Client: The target is a bacterial DUF6883 domain-containing protein: MILPRSAEAVIDLTKLCDYCLNSEHPRGKHKARVFESSIGMTADHAEELSALILDGIRLGECYAGVEDMYGIRYFVDFTLHFREAAAEIRTAWIVRKSEGFPRLTTCYLK

My starting nanobody is: QVQLVESGGGLVQSGDSLRLSCTASGRTFSINVMGWYRQAPGKRRELVADITNGGSIDYADSVKGRFTISRDNTKDTVYLQMNSLKPEDTAVYYCNAGTFETERDYWGKGTQVTVSS

What does the site look like?

Consultant: It is rich in positive charge. Numbering sequentially along each chain, the target presents Lys29, His30, Lys31, Arg33 and Tyr19 on helices, Arg27 on a loop, and Phe75, Arg90 and Tyr108 on strands. All structures and outcomes here come from computed predictions, not measurements.

Client: In the first round, is binding better after the nanobody swap Glu103Trp, or not?

Consultant: Not. It's predicted to be worse. In CDR3, Glu103 hydrogen-bonds to target Tyr19 and forms a salt bridge with Lys31. Tryptophan cannot keep that charge pair, and the variant has no reliable pose.

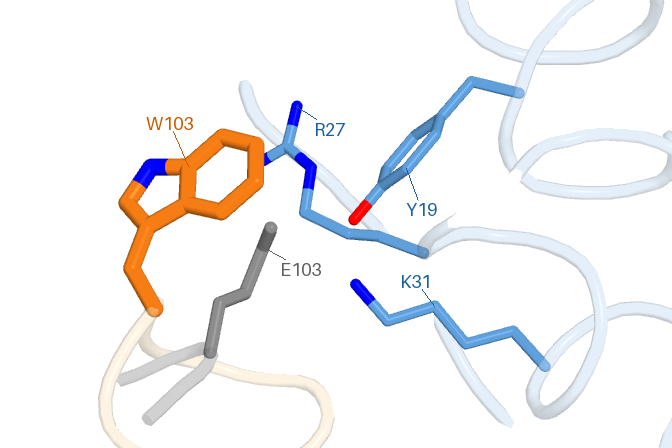
Glu103Trp overlaid on the earlier pose, with the old side chain gray, the new one orange, and target Tyr19, Arg27 and Lys31 blue. Each close-up shows one of several predicted models, with close polar atoms joined by dashes; the discussion ignores those that don't recur across predictions.

Client: Does Glu101Gln do anything to binding at all?

Consultant: Yes, it weakens predicted binding. Glu101 in CDR3 rests against target Phe75, while glutamine leaves the placement uncertain. Their shapes are similar, so the negative charge probably matters.

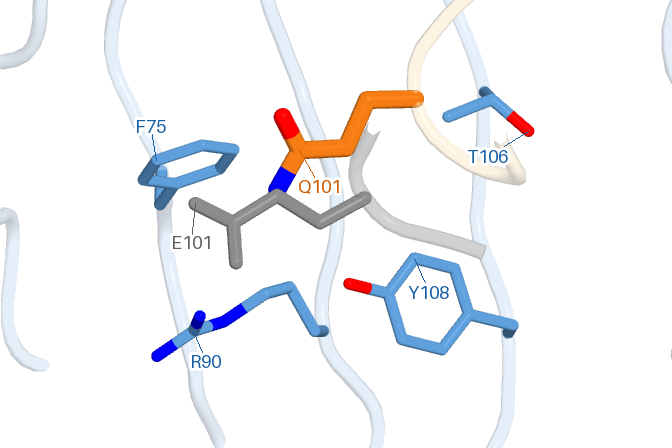
Glu101Gln with target Phe75, Arg90 and Tyr108.

Client: Would Ser56Pro help or hurt?

Consultant: Hurt, by prediction. Ser56 in CDR2 hydrogen-bonds to target Arg33. With proline no clear pose emerges, perhaps because its ring constrains the loop's backbone.

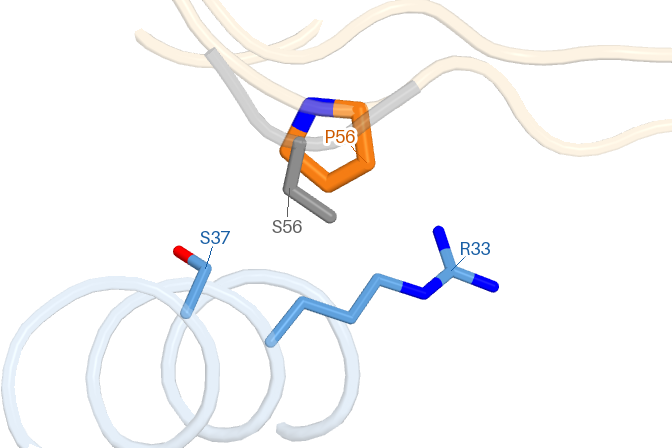
Ser56Pro with target Arg33 and Ser37.

Client: Is the Asp50Asn variant a stronger or weaker binder?

Consultant: Weaker, as modelled. Asp50 in CDR2 makes a salt bridge with target Arg33. Neutral asparagine gives no dependable pose, again suggesting a need for charge.

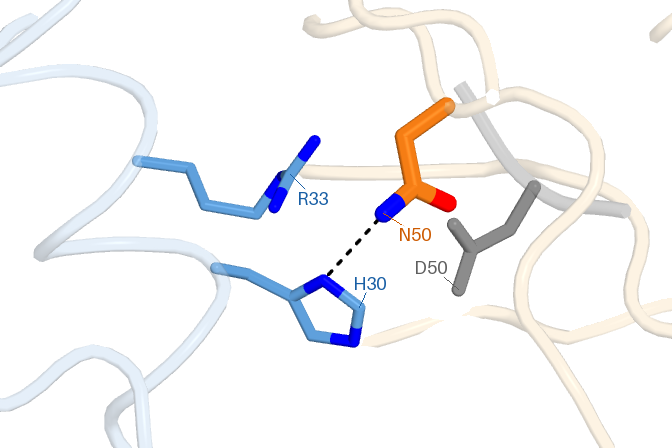
Asp50Asn with target His30 and Arg33.

Client: How does Phe100Trp alter recognition of the target?

Consultant: Predicted recognition improves, so this becomes the template, the design that further swaps build on. Both CDR3 rings lie against target His30, Lys31 and Tyr108, but the larger may fill that space better. Binder Asp50 and Ser56 trade their bonds to target Arg33 for bonds to Lys29 and His30 respectively, and binder Thr52 now meets that histidine.

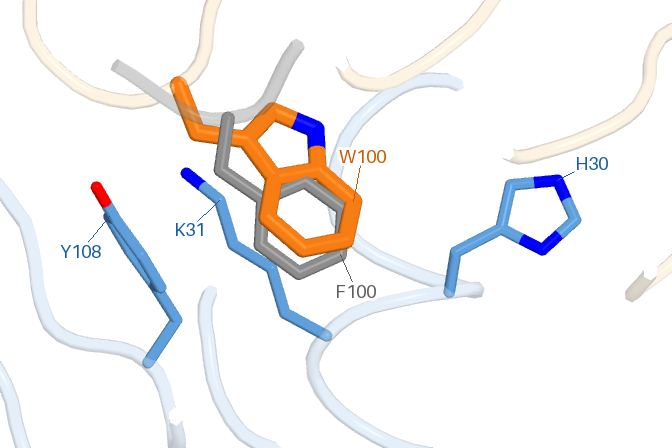
Phe100Trp with target His30, Lys31 and Tyr108.

Client: Is binding better after Ser56Tyr?

Consultant: Not better; the prediction is about unchanged, and the template stays. A hydrogen bond to target His30 gives way to contact with Val34, while binder Glu103 gains a salt bridge to target Arg27. These may offset each other.

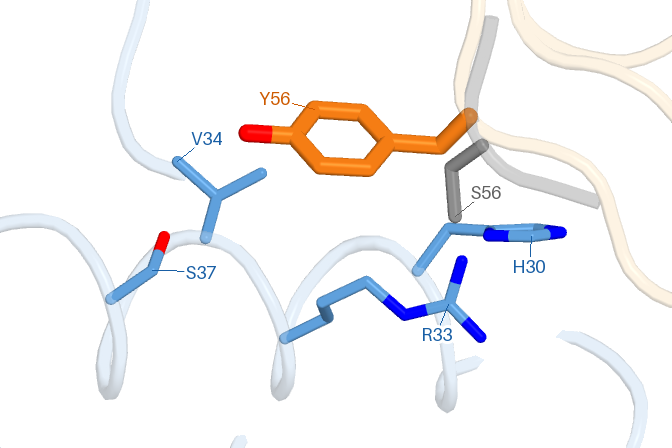
Ser56Tyr with target His30, Arg33 and Val34.

Client: Does Glu101Tyr affect binding?

Consultant: Yes, it is expected to weaken it. In this template Glu101 touches target Phe75 and also pairs with Arg90. Tyrosine yields no settled pose, so a ring seems a poor substitute for the acid.

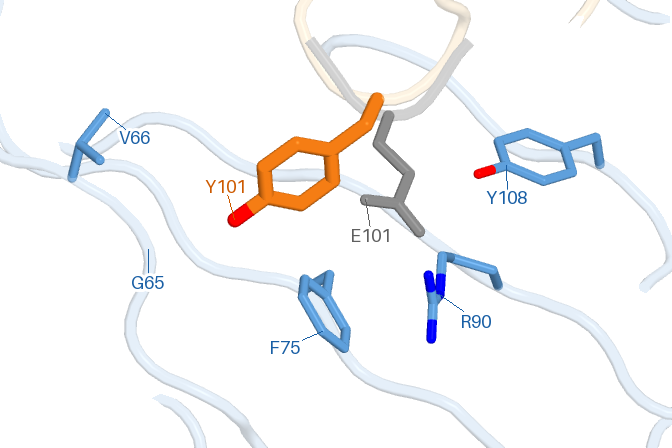
Glu101Tyr with target Phe75, Arg90 and Tyr108.

Client: Would Val33Thr help or hurt the interaction?

Consultant: Hurt badly, the prediction says. Val33 in CDR1 sits against target His30, and with threonine the binder cannot be placed reliably. The sizes match, so this spot probably prefers a nonpolar group.

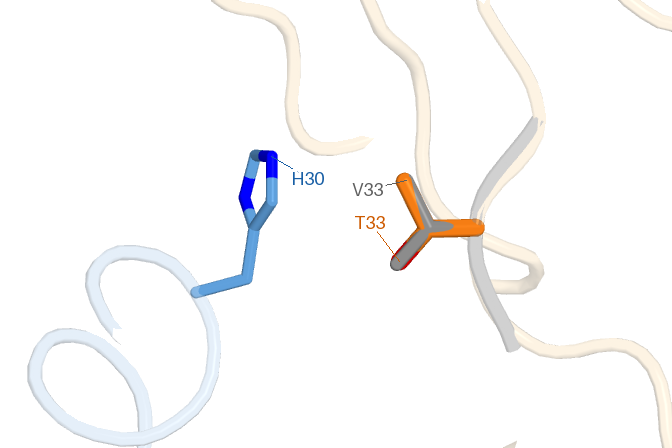
Val33Thr overlaid on the earlier pose, with target His30.

Client: Is Glu101Lys stronger or weaker than the template?

Consultant: Far weaker in predicted binding, with no trustworthy pose. Where glutamate meets target Phe75 and Arg90, lysine would likely be repelled by the arginine.

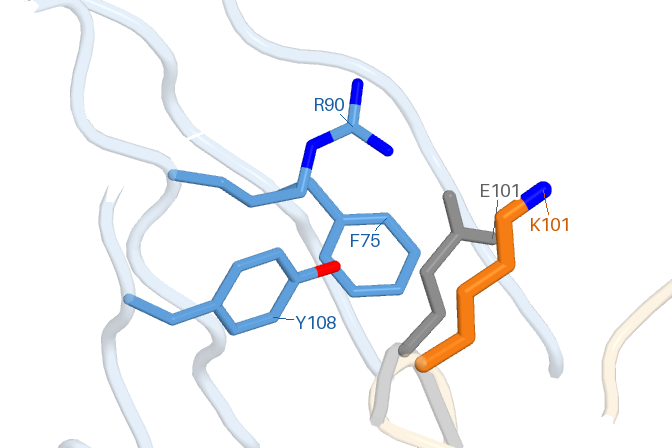
Glu101Lys with target Phe75, Arg90 and Tyr108.

Client: How do Val33Asn, Ile57Tyr and Trp100Gln together alter recognition?

Consultant: Modelled recognition worsens sharply, and the pose becomes uncertain. Val33 and Trp100 both cover target His30, whereas Ile57 in CDR2 only grazes that residue and target Arg33. Lost nonpolar packing is plausible, but no single swap can be blamed.

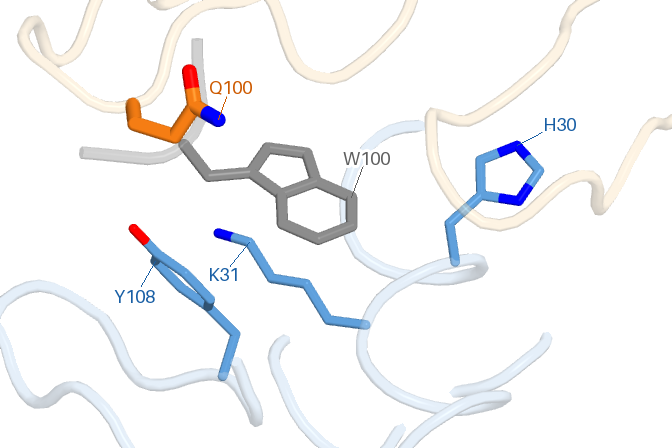
Trp100Gln overlaid on the earlier pose, with target His30, Lys31 and Tyr108.

Client: Is binding better after Asp50Ser, or not?

Consultant: Not. It's computed to be far worse. Asp50 now pairs with target Lys29 and hydrogen-bonds to His30. Serine, shorter and uncharged, probably cannot do both, and no firm pose results.

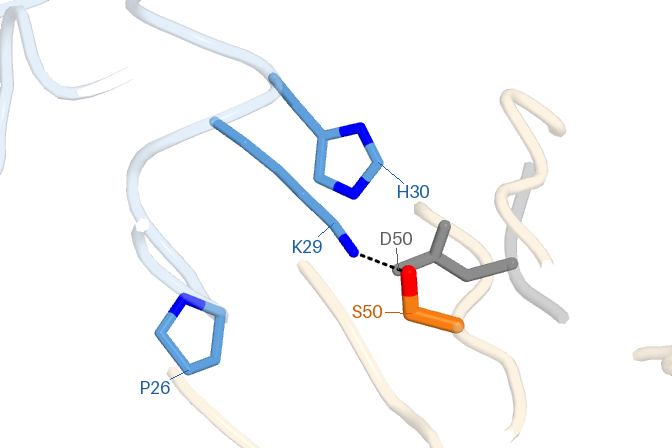
Asp50Ser with target Pro26, Lys29 and His30.

Client: Does Gly98Phe do anything to binding?

Consultant: Yes, it greatly strengthens predicted binding and joins the template. Gly98 in CDR3 has no steady contact, but phenylalanine lies against target Arg27. That arginine also gains hydrogen bonds from the binder's framework Tyr37 and CDR3 Asn96, and a salt bridge from its Asp105. Aromatic faces suit arginine's flat, charged group, so the ring may hold it among these partners.

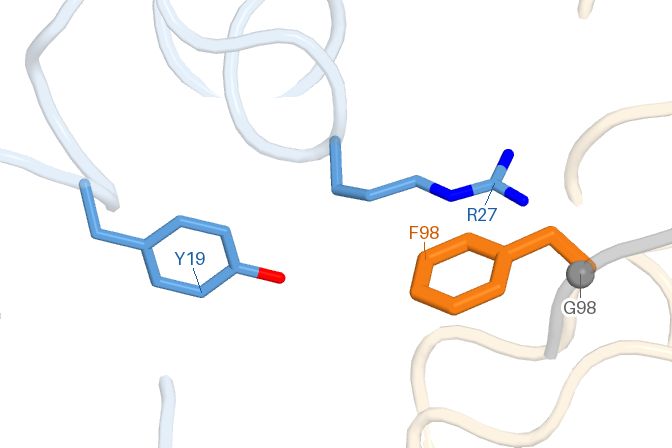
Gly98Phe with target Tyr19 and Arg27.

Client: Would Asp50Glu, Thr52Asn and Phe98His together help or hurt?

Consultant: Hurt, as predicted. Glu50 keeps the bonds to target Lys29 and His30 and adds a salt bridge to Arg27. Asn52 still meets target His30, His98 still meets target Arg27, and binder Ser56 moves its hydrogen bond from target His30 to Arg33. The contacts don't explain this round's decline.

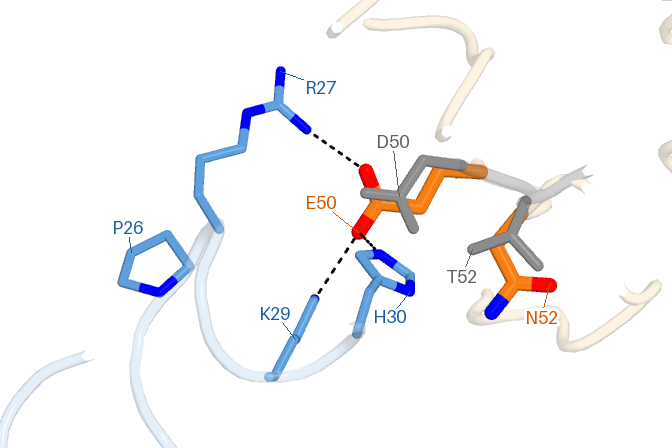
Asp50Glu and Thr52Asn with target Arg27, Lys29 and His30.

Client: Is a variant with Phe29Ser, Ser30Gly and Ser56Gly stronger or weaker?

Consultant: Stronger, by prediction, and all three enter the template. CDR1 positions 29 and 30 have no steady target contact before or after, and Gly56 merely brushes target His30 where serine makes a hydrogen bond. Nothing in those contacts accounts for the gain or singles out one swap.

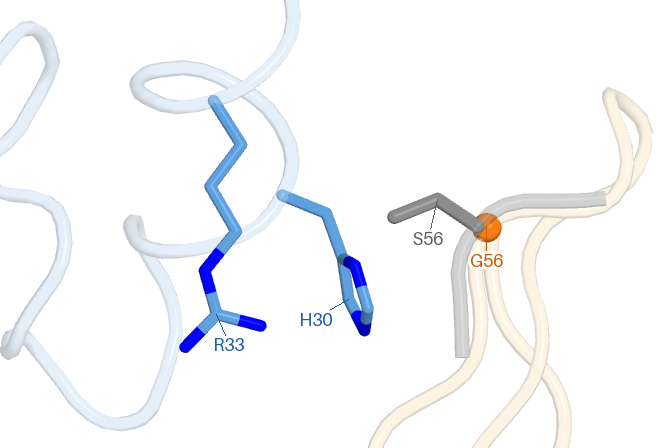
Ser56Gly with target His30 and Arg33.

Client: How do Gly56Ser, Phe98Gly and Trp100Phe alter recognition?

Consultant: Predicted recognition becomes much worse, with no convincing pose. Gly56 contributes little contact, but the other swaps remove the ring on target Arg27 and shrink the one on His30, Lys31 and Tyr108. That fits the earlier single swaps, though this round cannot separate the effects.

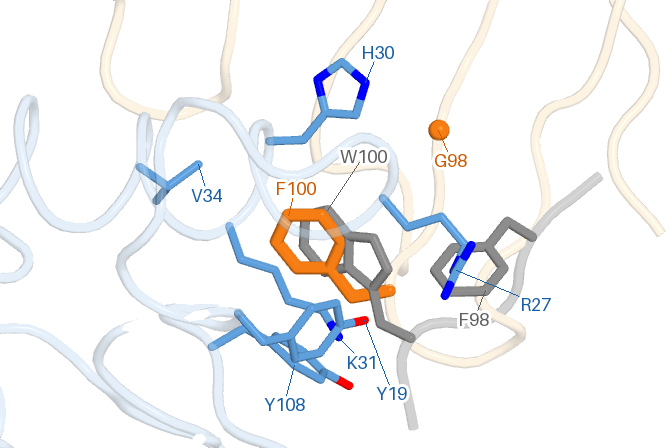
Trp100Phe and Phe98Gly with target Arg27, His30, Lys31 and Tyr108.

Client: Is binding better after Gly54Asp?

Consultant: Not better; it's modelled as about the same, so the template stays. Gly54 in CDR2 has no stable contact. Aspartate pairs with target Arg33, but binder Asp58 loses its own bridge there, and Asp50 loses packing against target His30. The new bridge seems just to replace another.

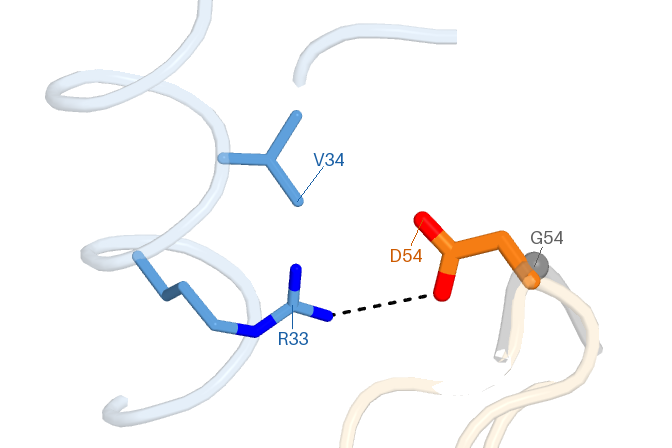
Gly54Asp with target Arg33 and Val34.

Client: Does Trp100Ala change binding at all?

Consultant: Yes, predicted binding weakens greatly, and the pose is unresolved. A methyl group presumably cannot span target His30, Lys31 and Tyr108 as tryptophan does.

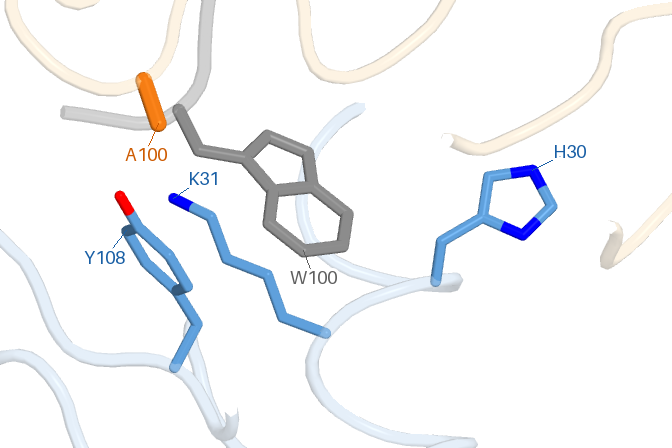
Trp100Ala overlaid on the earlier pose, with target His30, Lys31 and Tyr108.

Client: Would Gly56Tyr help or hurt?

Consultant: Neither, really, in the prediction, so glycine stays. It only skims target His30, while tyrosine lies against Arg33, Val34 and Ser37 and hydrogen-bonds to that serine. More contact need not mean a better design.

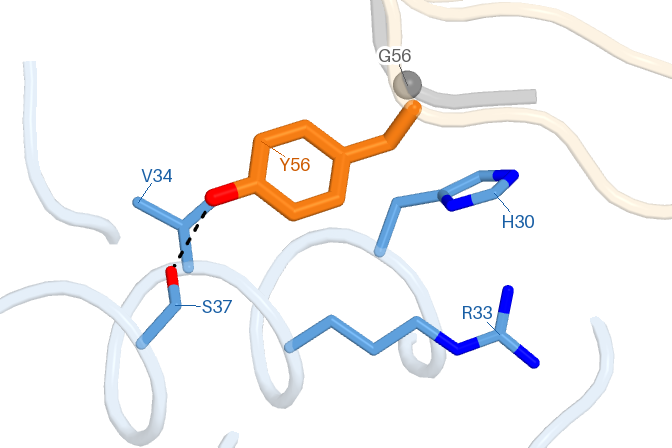
Gly56Tyr with target His30, Arg33, Val34 and Ser37.

Client: Which design comes out best overall?

Consultant: The one carrying Phe29Ser, Ser30Gly, Ser56Gly, Gly98Phe and Phe100Trp. It has a confidently modelled interface and is predicted to bind far better than the start: QVQLVESGGGLVQSGDSLRLSCTASGRTSGINVMGWYRQAPGKRRELVADITNGGGIDYADSVKGRFTISRDNTKDTVYLQMNSLKPEDTAVYYCNAFTWETERDYWGKGTQVTVSS

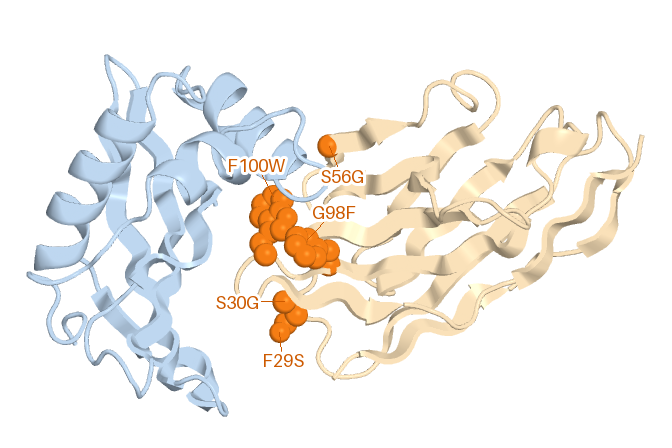
The final complex, with the target pale blue, the binder pale orange, and side chains that differ from the start as orange spheres.

Client: So what does this target want from a binder?

Consultant: The predictions favor aromatic packing surrounded by acids. In CDR3, that means Phe98 against target Arg27 and Trp100 across target His30, Lys31 and Tyr108. Nonpolar Val33 in CDR1 covers the same histidine. The favored acids are Asp50 for target Lys29, Glu101 for target Arg90, and Glu103 for target Lys31 and Tyr19.

Binder position 56 is more forgiving, accepting glycine, serine or tyrosine, though not proline, and an extra acid at 54 brings no predicted gain. The predictions argue against neutralizing or reversing the favored acids, making position 33 polar, or stripping the rings from positions 98 and 100.